# Designing a minibinder against an ASCH domain protein

The target is an ASCH domain protein from Bacillota, and the sequence used here may be only one domain of it.

Target sequence: MEDLKSWLEQAGEPVEETCFVPGEAPQFPYIVFLDTVERVGGDTKNMAKQHSVAVERYSDGPEDNLQLEALFDKQAIKYTKDRQWLSNEECFLTIYNFEIFEREVL

Starting binder, 86 residues: SHFADMSEEELFEMFRGLTRNEKRYLIMIMMEAGGPDPELEYMLRNVREVTDDDLRELVREYIETREEHPEFNDEFDEFLRRVENR

Predicted starting complex, target first:
Amino acid sequence: MEDLKSWLEQAGEPVEETCFVPGEAPQFPYIVFLDTVERVGGDTKNMAKQHSVAVERYSDGPEDNLQLEALFDKQAIKYTKDRQWLSNEECFLTIYNFEIFEREVL
Amino acid sequence: SHFADMSEEELFEMFRGLTRNEKRYLIMIMMEAGGPDPELEYMLRNVREVTDDDLRELVREYIETREEHPEFNDEFDEFLRRVENR
Repeated sequence: MEDLKSWLEQAGEPVEETCFVPGEAPQFPYIVFLDTVERVGGDTKNMAKQHSVAVERYSDGPEDNLQLEALFDKQAIKYTKDRQWLSNEECFLTIYNFEIFEREVL
Repeated sequence: SHFADMSEEELFEMFRGLTRNEKRYLIMIMMEAGGPDPELEYMLRNVREVTDDDLRELVREYIETREEHPEFNDEFDEFLRRVENR
């Protein structure tokens, strides 16, 4: 599996898994992602990994990062997209959810 | 440190003011100390949906974690210091 952080960084905005260290969060916009992994396949051994990925973009305006979406489109990733306003943090949160499957070799 | 002497209500008000990033960082420290916890994993992924009741439970779990894993108290105090100074 390619490093998700390095891949997402090609969108040209700062990226971190789960969260940035407090006091070190960049100015808007920035990206945080969550990668939840489940092994799927055989009853006696794992044949593949399923990555459920949530990519969160935090921004002070409503515009999209088209380079980010192009990363998904280039890989033919089927994603959902949702935007919400976080009143406490005074920003837009755009969330992309998708799944990636990774084969494991014995 | 004064963080060790905070009441549950003082902690609740502080935790209520944390950003999504800060809540996740706190939860990560708690799981590093006490191990995986389904409720903490849920809150980490769903920080936007965390209710006041969830926050009060997080406060109790935080207090319990400090008591059970005092070797992590410096890390908790550094986190809280950074939050106060932002």

The site on the target combines a loop running from Thr18 to Gly23, a loop carrying Glu89, and the strand residues Val32, Leu34, Thr36, Glu56, Tyr58, Leu86 and Leu93. The binder meets it mainly through helix 2, flanked by helices 3 and 5.

All structures and outcomes here are model predictions, not experimental results. Each variant is built from and compared with the baseline, the best design up to that point. Below, residues belong to the binder unless marked as the target's.

## Glu22 to Asp, Val47 to Pro, Arg82 to Val

Glu22 in helix 2 rests against target Pro22, while Val47, in a loop, has no lasting contact. Arg82 in helix 5 touches that proline, hydrogen-bonds to its backbone and forms a salt bridge with target Glu24.

With these replacements in place, predicted binding rises, and all three carry forward. Asp22 only grazes the proline, and Val82 keeps just the nonpolar contact. The Pro47 backbone bonds to target Gln84 as Arg48 loses its bond there, and the Leu18 backbone bonds to target Asn88. Proline may stiffen its loop, but no replacement can be credited alone.

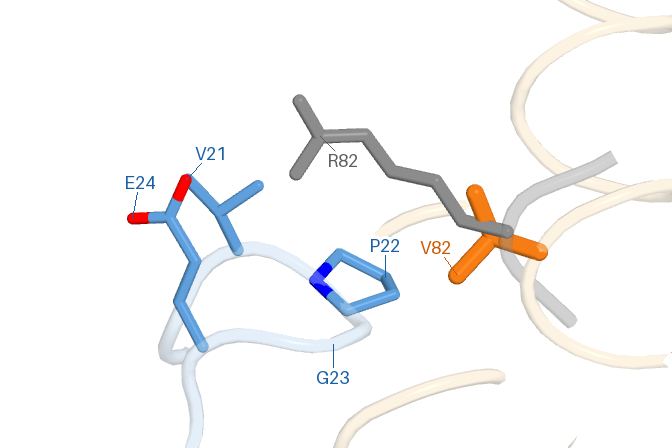
Arg82 to Val near target Pro22 and Glu24, with the old side chain gray, the new one orange and target residues blue. Dashes in these pictures mark polar contacts in a single prediction; only those that persist from model to model count as bonds in the text.

## Arg16 to Gln, Arg24 to Asp

Arg16 in helix 1 brushes target Asn88. Arg24 in helix 2 lies against target Thr18, Cys19 and Leu34, bonds to the backbone of that threonine and forms a salt bridge with target Glu56.

The binder with this pair is predicted to underperform the baseline. Gln16 loses contact, and Asp24 reaches only target Cys19. Arg20 also loses its bonds to target Glu56 and Tyr58, despite new contacts at Pro47 and Glu49. Putting a negative charge near the target's glutamate is the likely problem.

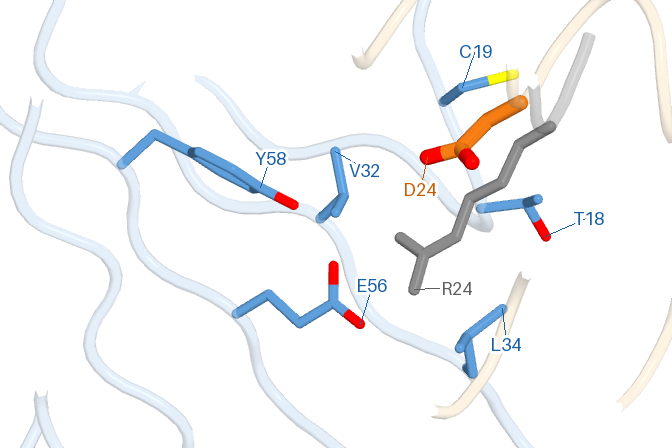
Arg24 to Asp, with target Thr18, Cys19, Leu34 and Glu56.

## Tyr25 to Ile, Val82 to Met, Val83 to Ile

Tyr25 in helix 2 covers target Cys19, Val21 and Pro22. In helix 5, Val82 sits against the same proline and Val83 skims it.

My read of the prediction is a probable loss in affinity. Met82 keeps its contact, but Ile83 loses touch, Ile25 misses target Val21, and Met28 leaves target Thr18. A short, branched side chain may cover this loop less well than a ring.

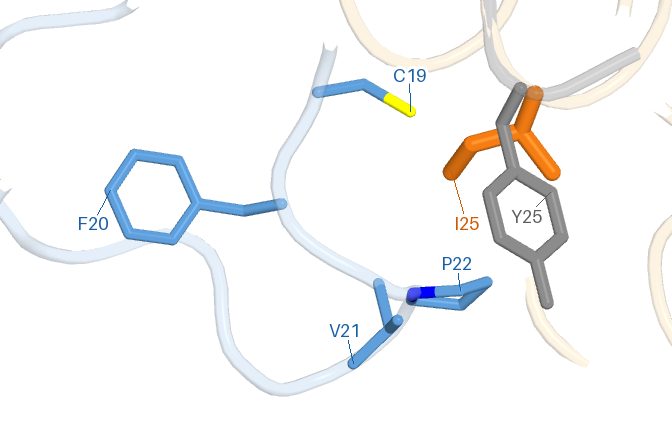
Tyr25 to Ile beside target Cys19, Val21 and Pro22.

## Arg48 to Ser

Arg48, in the loop after helix 3, now has only a glancing contact with target Gln84.

Should the binder carry Ser48, its affinity is expected to rise, so this variant becomes the baseline. Serine just brushes target Leu86, while the hydrogen bonds from Leu18 to target Asn88 and from Arg24 to target Thr18 disappear. The contacts do not explain the gain, though a small residue may suit the loop better.

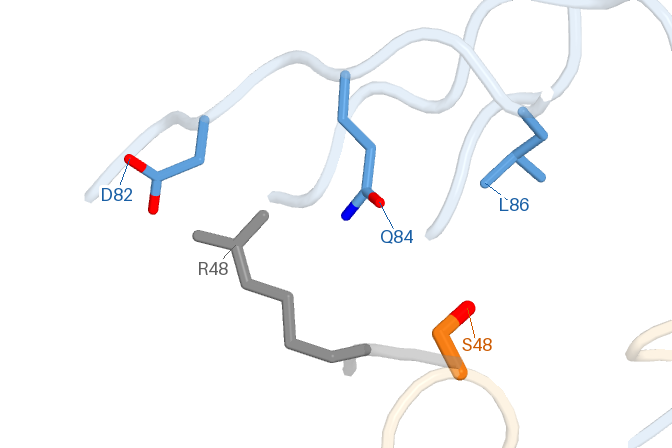
Arg48 to Ser near target Gln84 and Leu86.

## Leu18 to Met, Thr19 to Asn

Just before helix 2, Leu18 grazes target Asn88 and Thr19 rests against target Glu89.

This variant, set against the baseline, is a weaker predicted binder. Met18 makes no lasting contact, Asn19 hardly reaches the glutamate, and Arg20 leaves target Leu93. The original pair may position the start of the helix better.

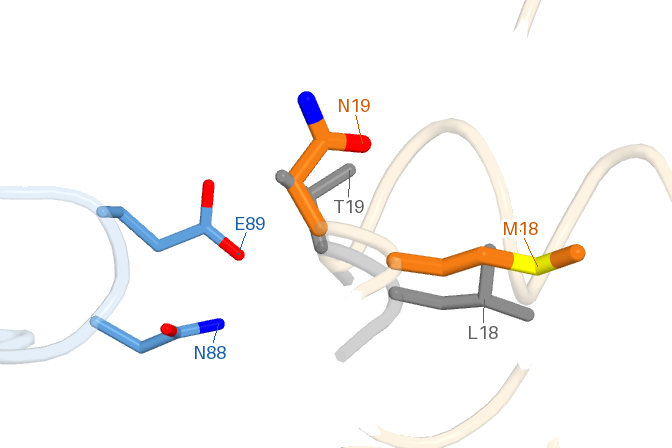
Thr19 to Asn and Leu18 to Met, with target Asn88 and Glu89.

## Thr19 to Leu, Tyr25 to Ile, Arg86 to Ser

Thr19 meets target Glu89, and Tyr25 spans target Cys19, Val21 and Pro22. Arg86, at the binder's C-terminus, lightly touches target Pro22 and Gly23.

With these three in place, predicted binding falls sharply. The binder cannot be placed reliably, so its new contacts are unknown. Ile25 caused no such collapse earlier, which suggests that the other replacements, or the combination, contribute.

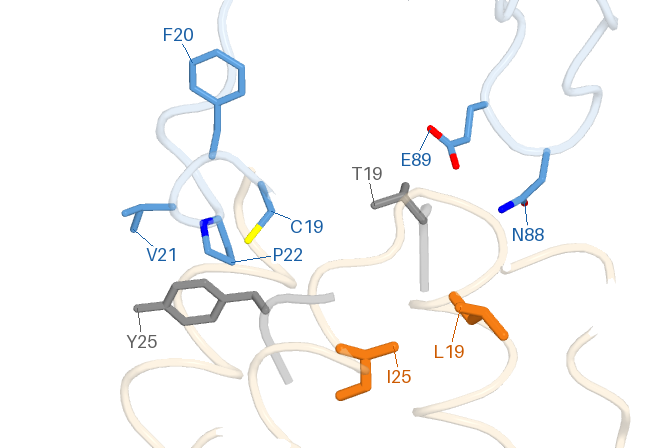
Tyr25 to Ile and Thr19 to Leu, laid onto the earlier design's pose, with target Cys19 to Pro22, Asn88 and Glu89.

## Arg24 to Pro, Tyr25 to Phe

Arg24 pairs with target Glu56 and touches target Thr18, Cys19 and Leu34. Its neighbor Tyr25 covers target Cys19, Val21 and Pro22.

The binder with this pair is computed to fall far below the baseline, with no trustworthy bound arrangement. Proline removes the charge and probably distorts helix 2. Phenylalanine is the milder change, but its own effect remains unknown.

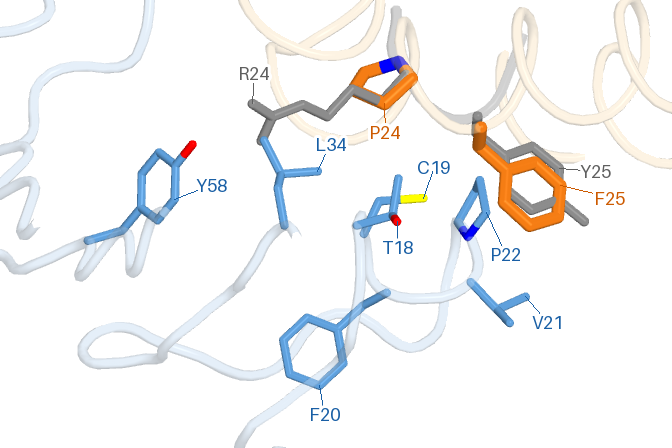
Tyr25 to Phe and Arg24 to Pro, with target Thr18 to Pro22, Leu34 and Tyr58.

## Leu44 to Gln

Leu44 in helix 3 leans on target Thr18.

My read here is probably no real difference in predicted affinity, and the baseline keeps leucine. Gln44 holds the same contact, although Met28 loses its own with that threonine. The position apparently accepts a polar side chain of similar length that suits a helix.

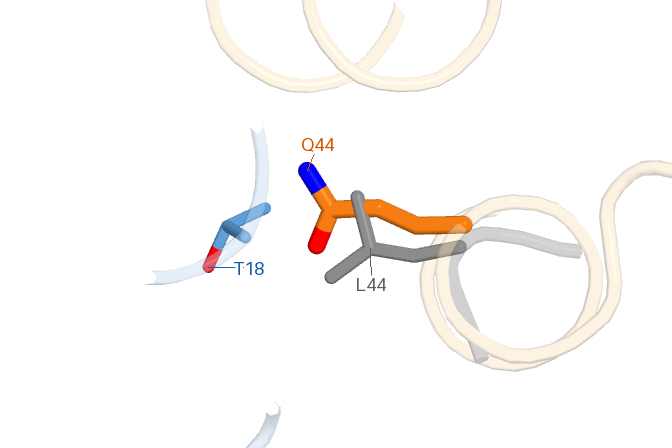
Leu44 to Gln beside target Thr18.

## Arg20 to Gln, Phe79 to Tyr

Arg20 in helix 2 forms a salt bridge with target Glu56, hydrogen-bonds to target Tyr58, and lies against that tyrosine and target Leu93. It also shares a backbone hydrogen bond with target Glu89. Phe79 in helix 5 touches target Pro22.

Should the binder carry both replacements, its affinity is predicted to fall. Tyr79 still meets the proline. Gln20 touches target Tyr58 and Leu86 and keeps the backbone bond, but loses the salt bridge and the bond to the tyrosine, which is the likelier cost.

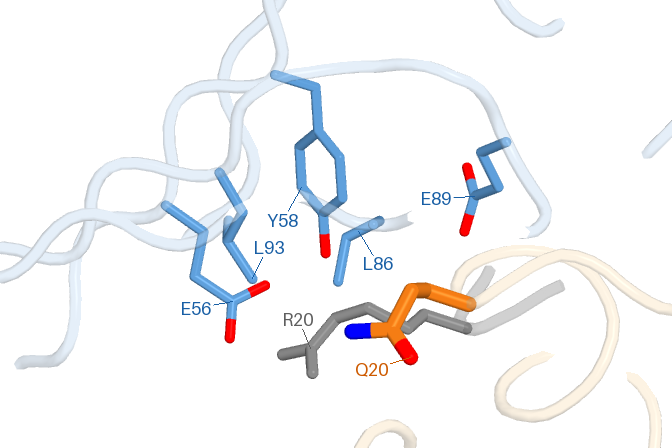
Arg20 to Gln among target Glu56, Tyr58, Leu86, Glu89 and Leu93.

## Asp5 to Glu, Asn21 to His, Asp22 to Glu

Asp5 is in a loop off the interface. In helix 2, Asn21 nestles against target Cys19 and Phe20, bonding to the latter's backbone, and Asp22 grazes target Pro22.

This variant is modelled as a weaker binder than the baseline. Glu5 stays out of contact, and Glu22 meets the proline more fully. His21 leaves the loop to touch target Tyr30 and Tyr58, bonding to the former. These contacts may not make up for the small amide's fit against the loop backbone.

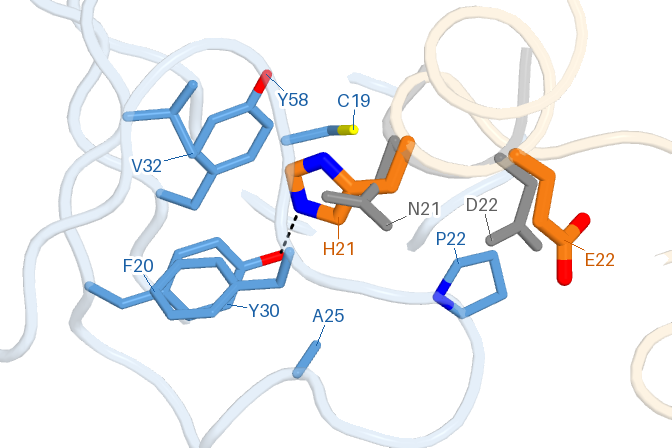
Asn21 to His and Asp22 to Glu, with target Cys19, Phe20, Pro22, Tyr30 and Tyr58.

## Leu44 to Pro

Leu44 again starts out against target Thr18.

With Pro44 in place, predicted binding drops steeply. The threonine contact vanishes, while Asn46 bonds to target Gln84 and Pro47 settles against target Gln84 and Leu86. Since glutamine is tolerated here, the likely cause is proline disrupting helix 3 and shifting the binder.

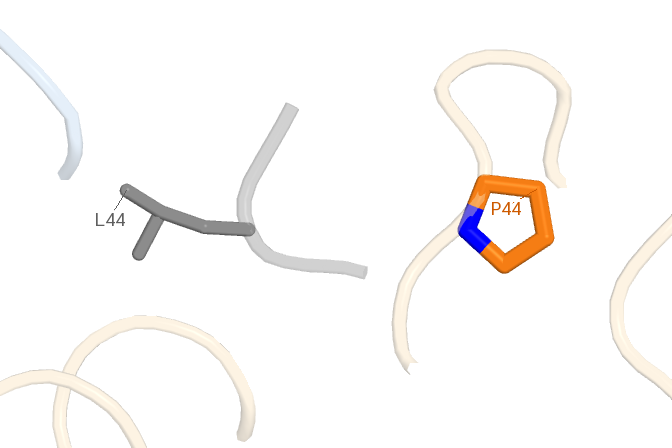
Leu44 to Pro, with the old binder laid onto the new pose and no target residue close enough to draw.

## Ile63 to Lys, Glu64 to Arg, Thr65 to Val

These residues sit in helix 4, and none holds a contact with the target.

The binder with all three is predicted to match the baseline, which stays unchanged. The new side chains also remain off the interface, probably explaining why the added positive charge matters so little.

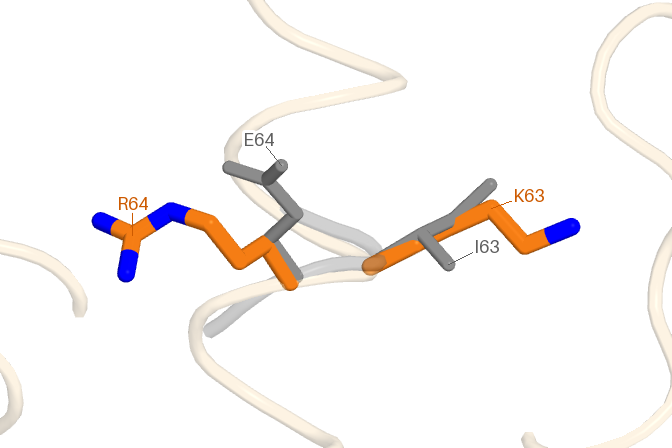
Ile63 to Lys and Glu64 to Arg, with no target residue close enough to draw.

## Phe79 to Met, Arg86 to Tyr

Phe79 rests against target Pro22, and Arg86 skims target Pro22 and Gly23.

I read this prediction as a probable gain in affinity, and both replacements enter the baseline. Met79 keeps the proline contact, Tyr86 hydrogen-bonds to the backbone of target Gly23, and Asp22 now sits against the proline too. Together they may enclose the loop more snugly, though their separate shares are unknown.

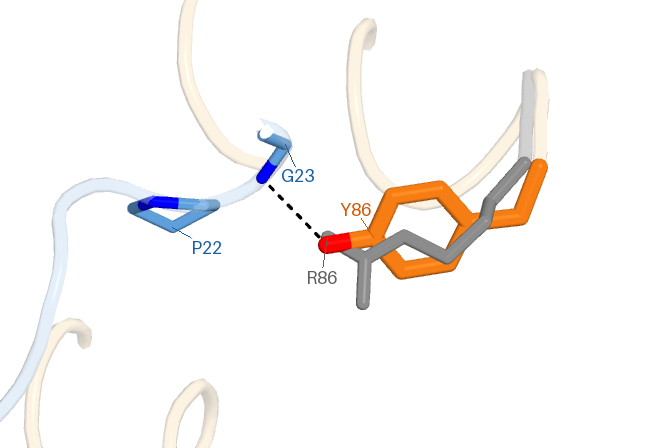
Arg86 to Tyr beside target Pro22 and Gly23.

## Tyr25 to Leu, Val82 to Ser, Tyr86 to Trp

Tyr25 covers target Cys19, Val21 and Pro22. Val82 touches the proline, and Tyr86 bonds to target Gly23.

Should the binder carry these replacements, its affinity is expected to fall a long way. Leu25 reaches the same residues, but Ser82 hardly meets the proline, Asp22 loses its hold there, and Trp86 makes no lasting contact. Loosening several sides of the loop at once probably outweighs a regained bond from Leu18 to target Asn88.

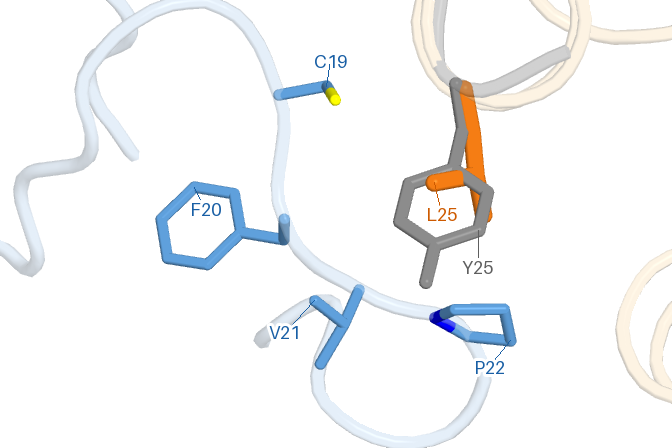
Tyr25 to Leu against target Cys19, Val21 and Pro22.

## Leu44 to His, Tyr86 to Glu

Leu44 contacts target Thr18, and Tyr86 bonds to the backbone of target Gly23.

Set against the baseline, this variant is a weaker predicted binder. His44 only brushes target Thr18 and Leu34, and Met28 leaves the threonine. Glu86 still bonds to the glycine, so that bond alone is not enough. Histidine may fit poorly, or the added negative charge may be unwelcome on this acidic target.

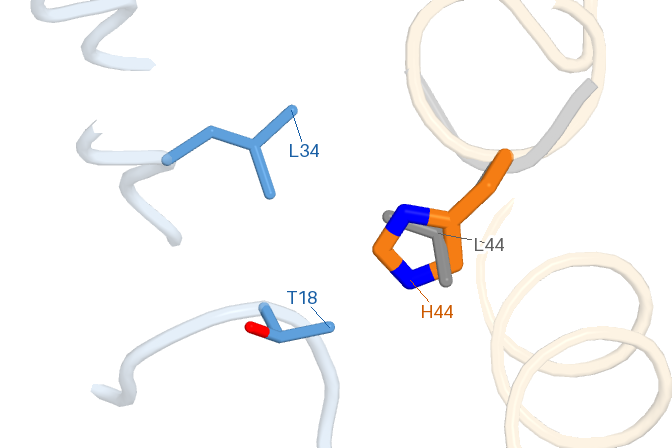
Leu44 to His near target Thr18 and Leu34.

## Arg20 to Lys, Val83 to Phe

Arg20 bonds to target Glu56, Tyr58 and Glu89 and lies against target Tyr58, Leu86 and Leu93. Val83 skims target Pro22.

With this pair in place, predicted binding falls. Lys20 retains only the backbone bond with target Glu89. Phe83 meets the proline as Met79 leaves it, and Met28 gains target Cys19. Charge alone seems insufficient at position 20, where arginine's broad, flat tip can both bond and pack.

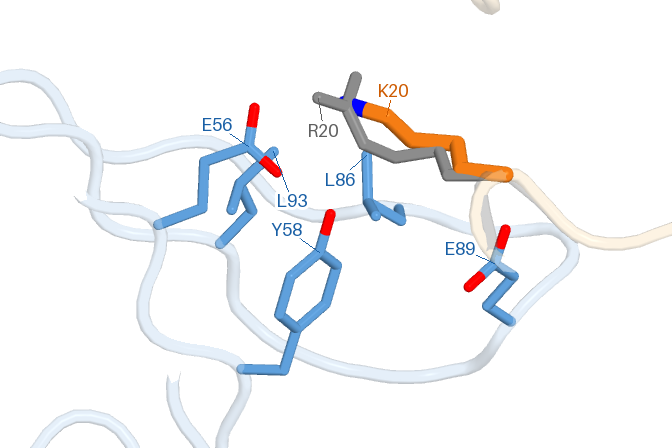
Arg20 to Lys among target Glu56, Tyr58, Leu86, Glu89 and Leu93.

## Tyr25 to Ala

Tyr25 lies across target Cys19, Val21 and Pro22.

The binder with Ala25 is predicted to underperform the baseline. Alanine reaches only the proline, and Asp22 loses its contact there. This lone replacement shows that the tyrosine contributes in the model, probably by covering the loop's nonpolar surface.

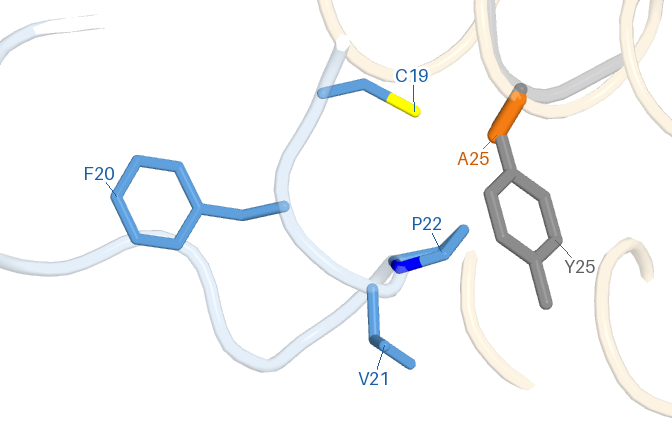
Tyr25 to Ala beside target Cys19, Val21 and Pro22.

## The best design

The best design carries Glu22 to Asp, Val47 to Pro, Arg48 to Ser, Phe79 to Met, Arg82 to Val and Arg86 to Tyr. It is predicted to bind far better than the starting binder, with a confidently modelled interface.

Final sequence: SHFADMSEEELFEMFRGLTRNDKRYLIMIMMEAGGPDPELEYMLRNPSEVTDDDLRELVREYIETREEHPEFNDEFDEMLRVVENY

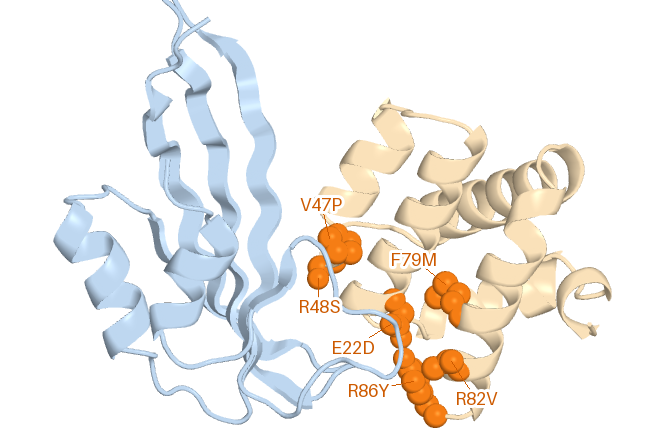
The whole final complex, with the target pale blue, the binder pale orange and side chains that differ from the start as orange spheres.

## What this target wants

The predictions favor keeping helix 2 intact, with arginines at positions 20 and 24 facing target Glu56, a small amide at 21 bonding to the backbone of target Phe20, and tyrosine at 25 covering the loop. Thr19 supports this helix against target Glu89. Among these positions, only 25 is tested alone.

Around target Pro22, the favored design has a short Asp22, nonpolar Met79 and Val82, and Tyr86 reaching the backbone of target Gly23. Position 44 accepts leucine or glutamine, serine is preferred to arginine at 48, and the tested stretch of helix 4 tolerates change.

The predictions argue against proline in the interface helices, negative charge near target Glu56, lysine or glutamine in place of Arg20, and thinner coverage of the target's Cys19 to Gly23 loop.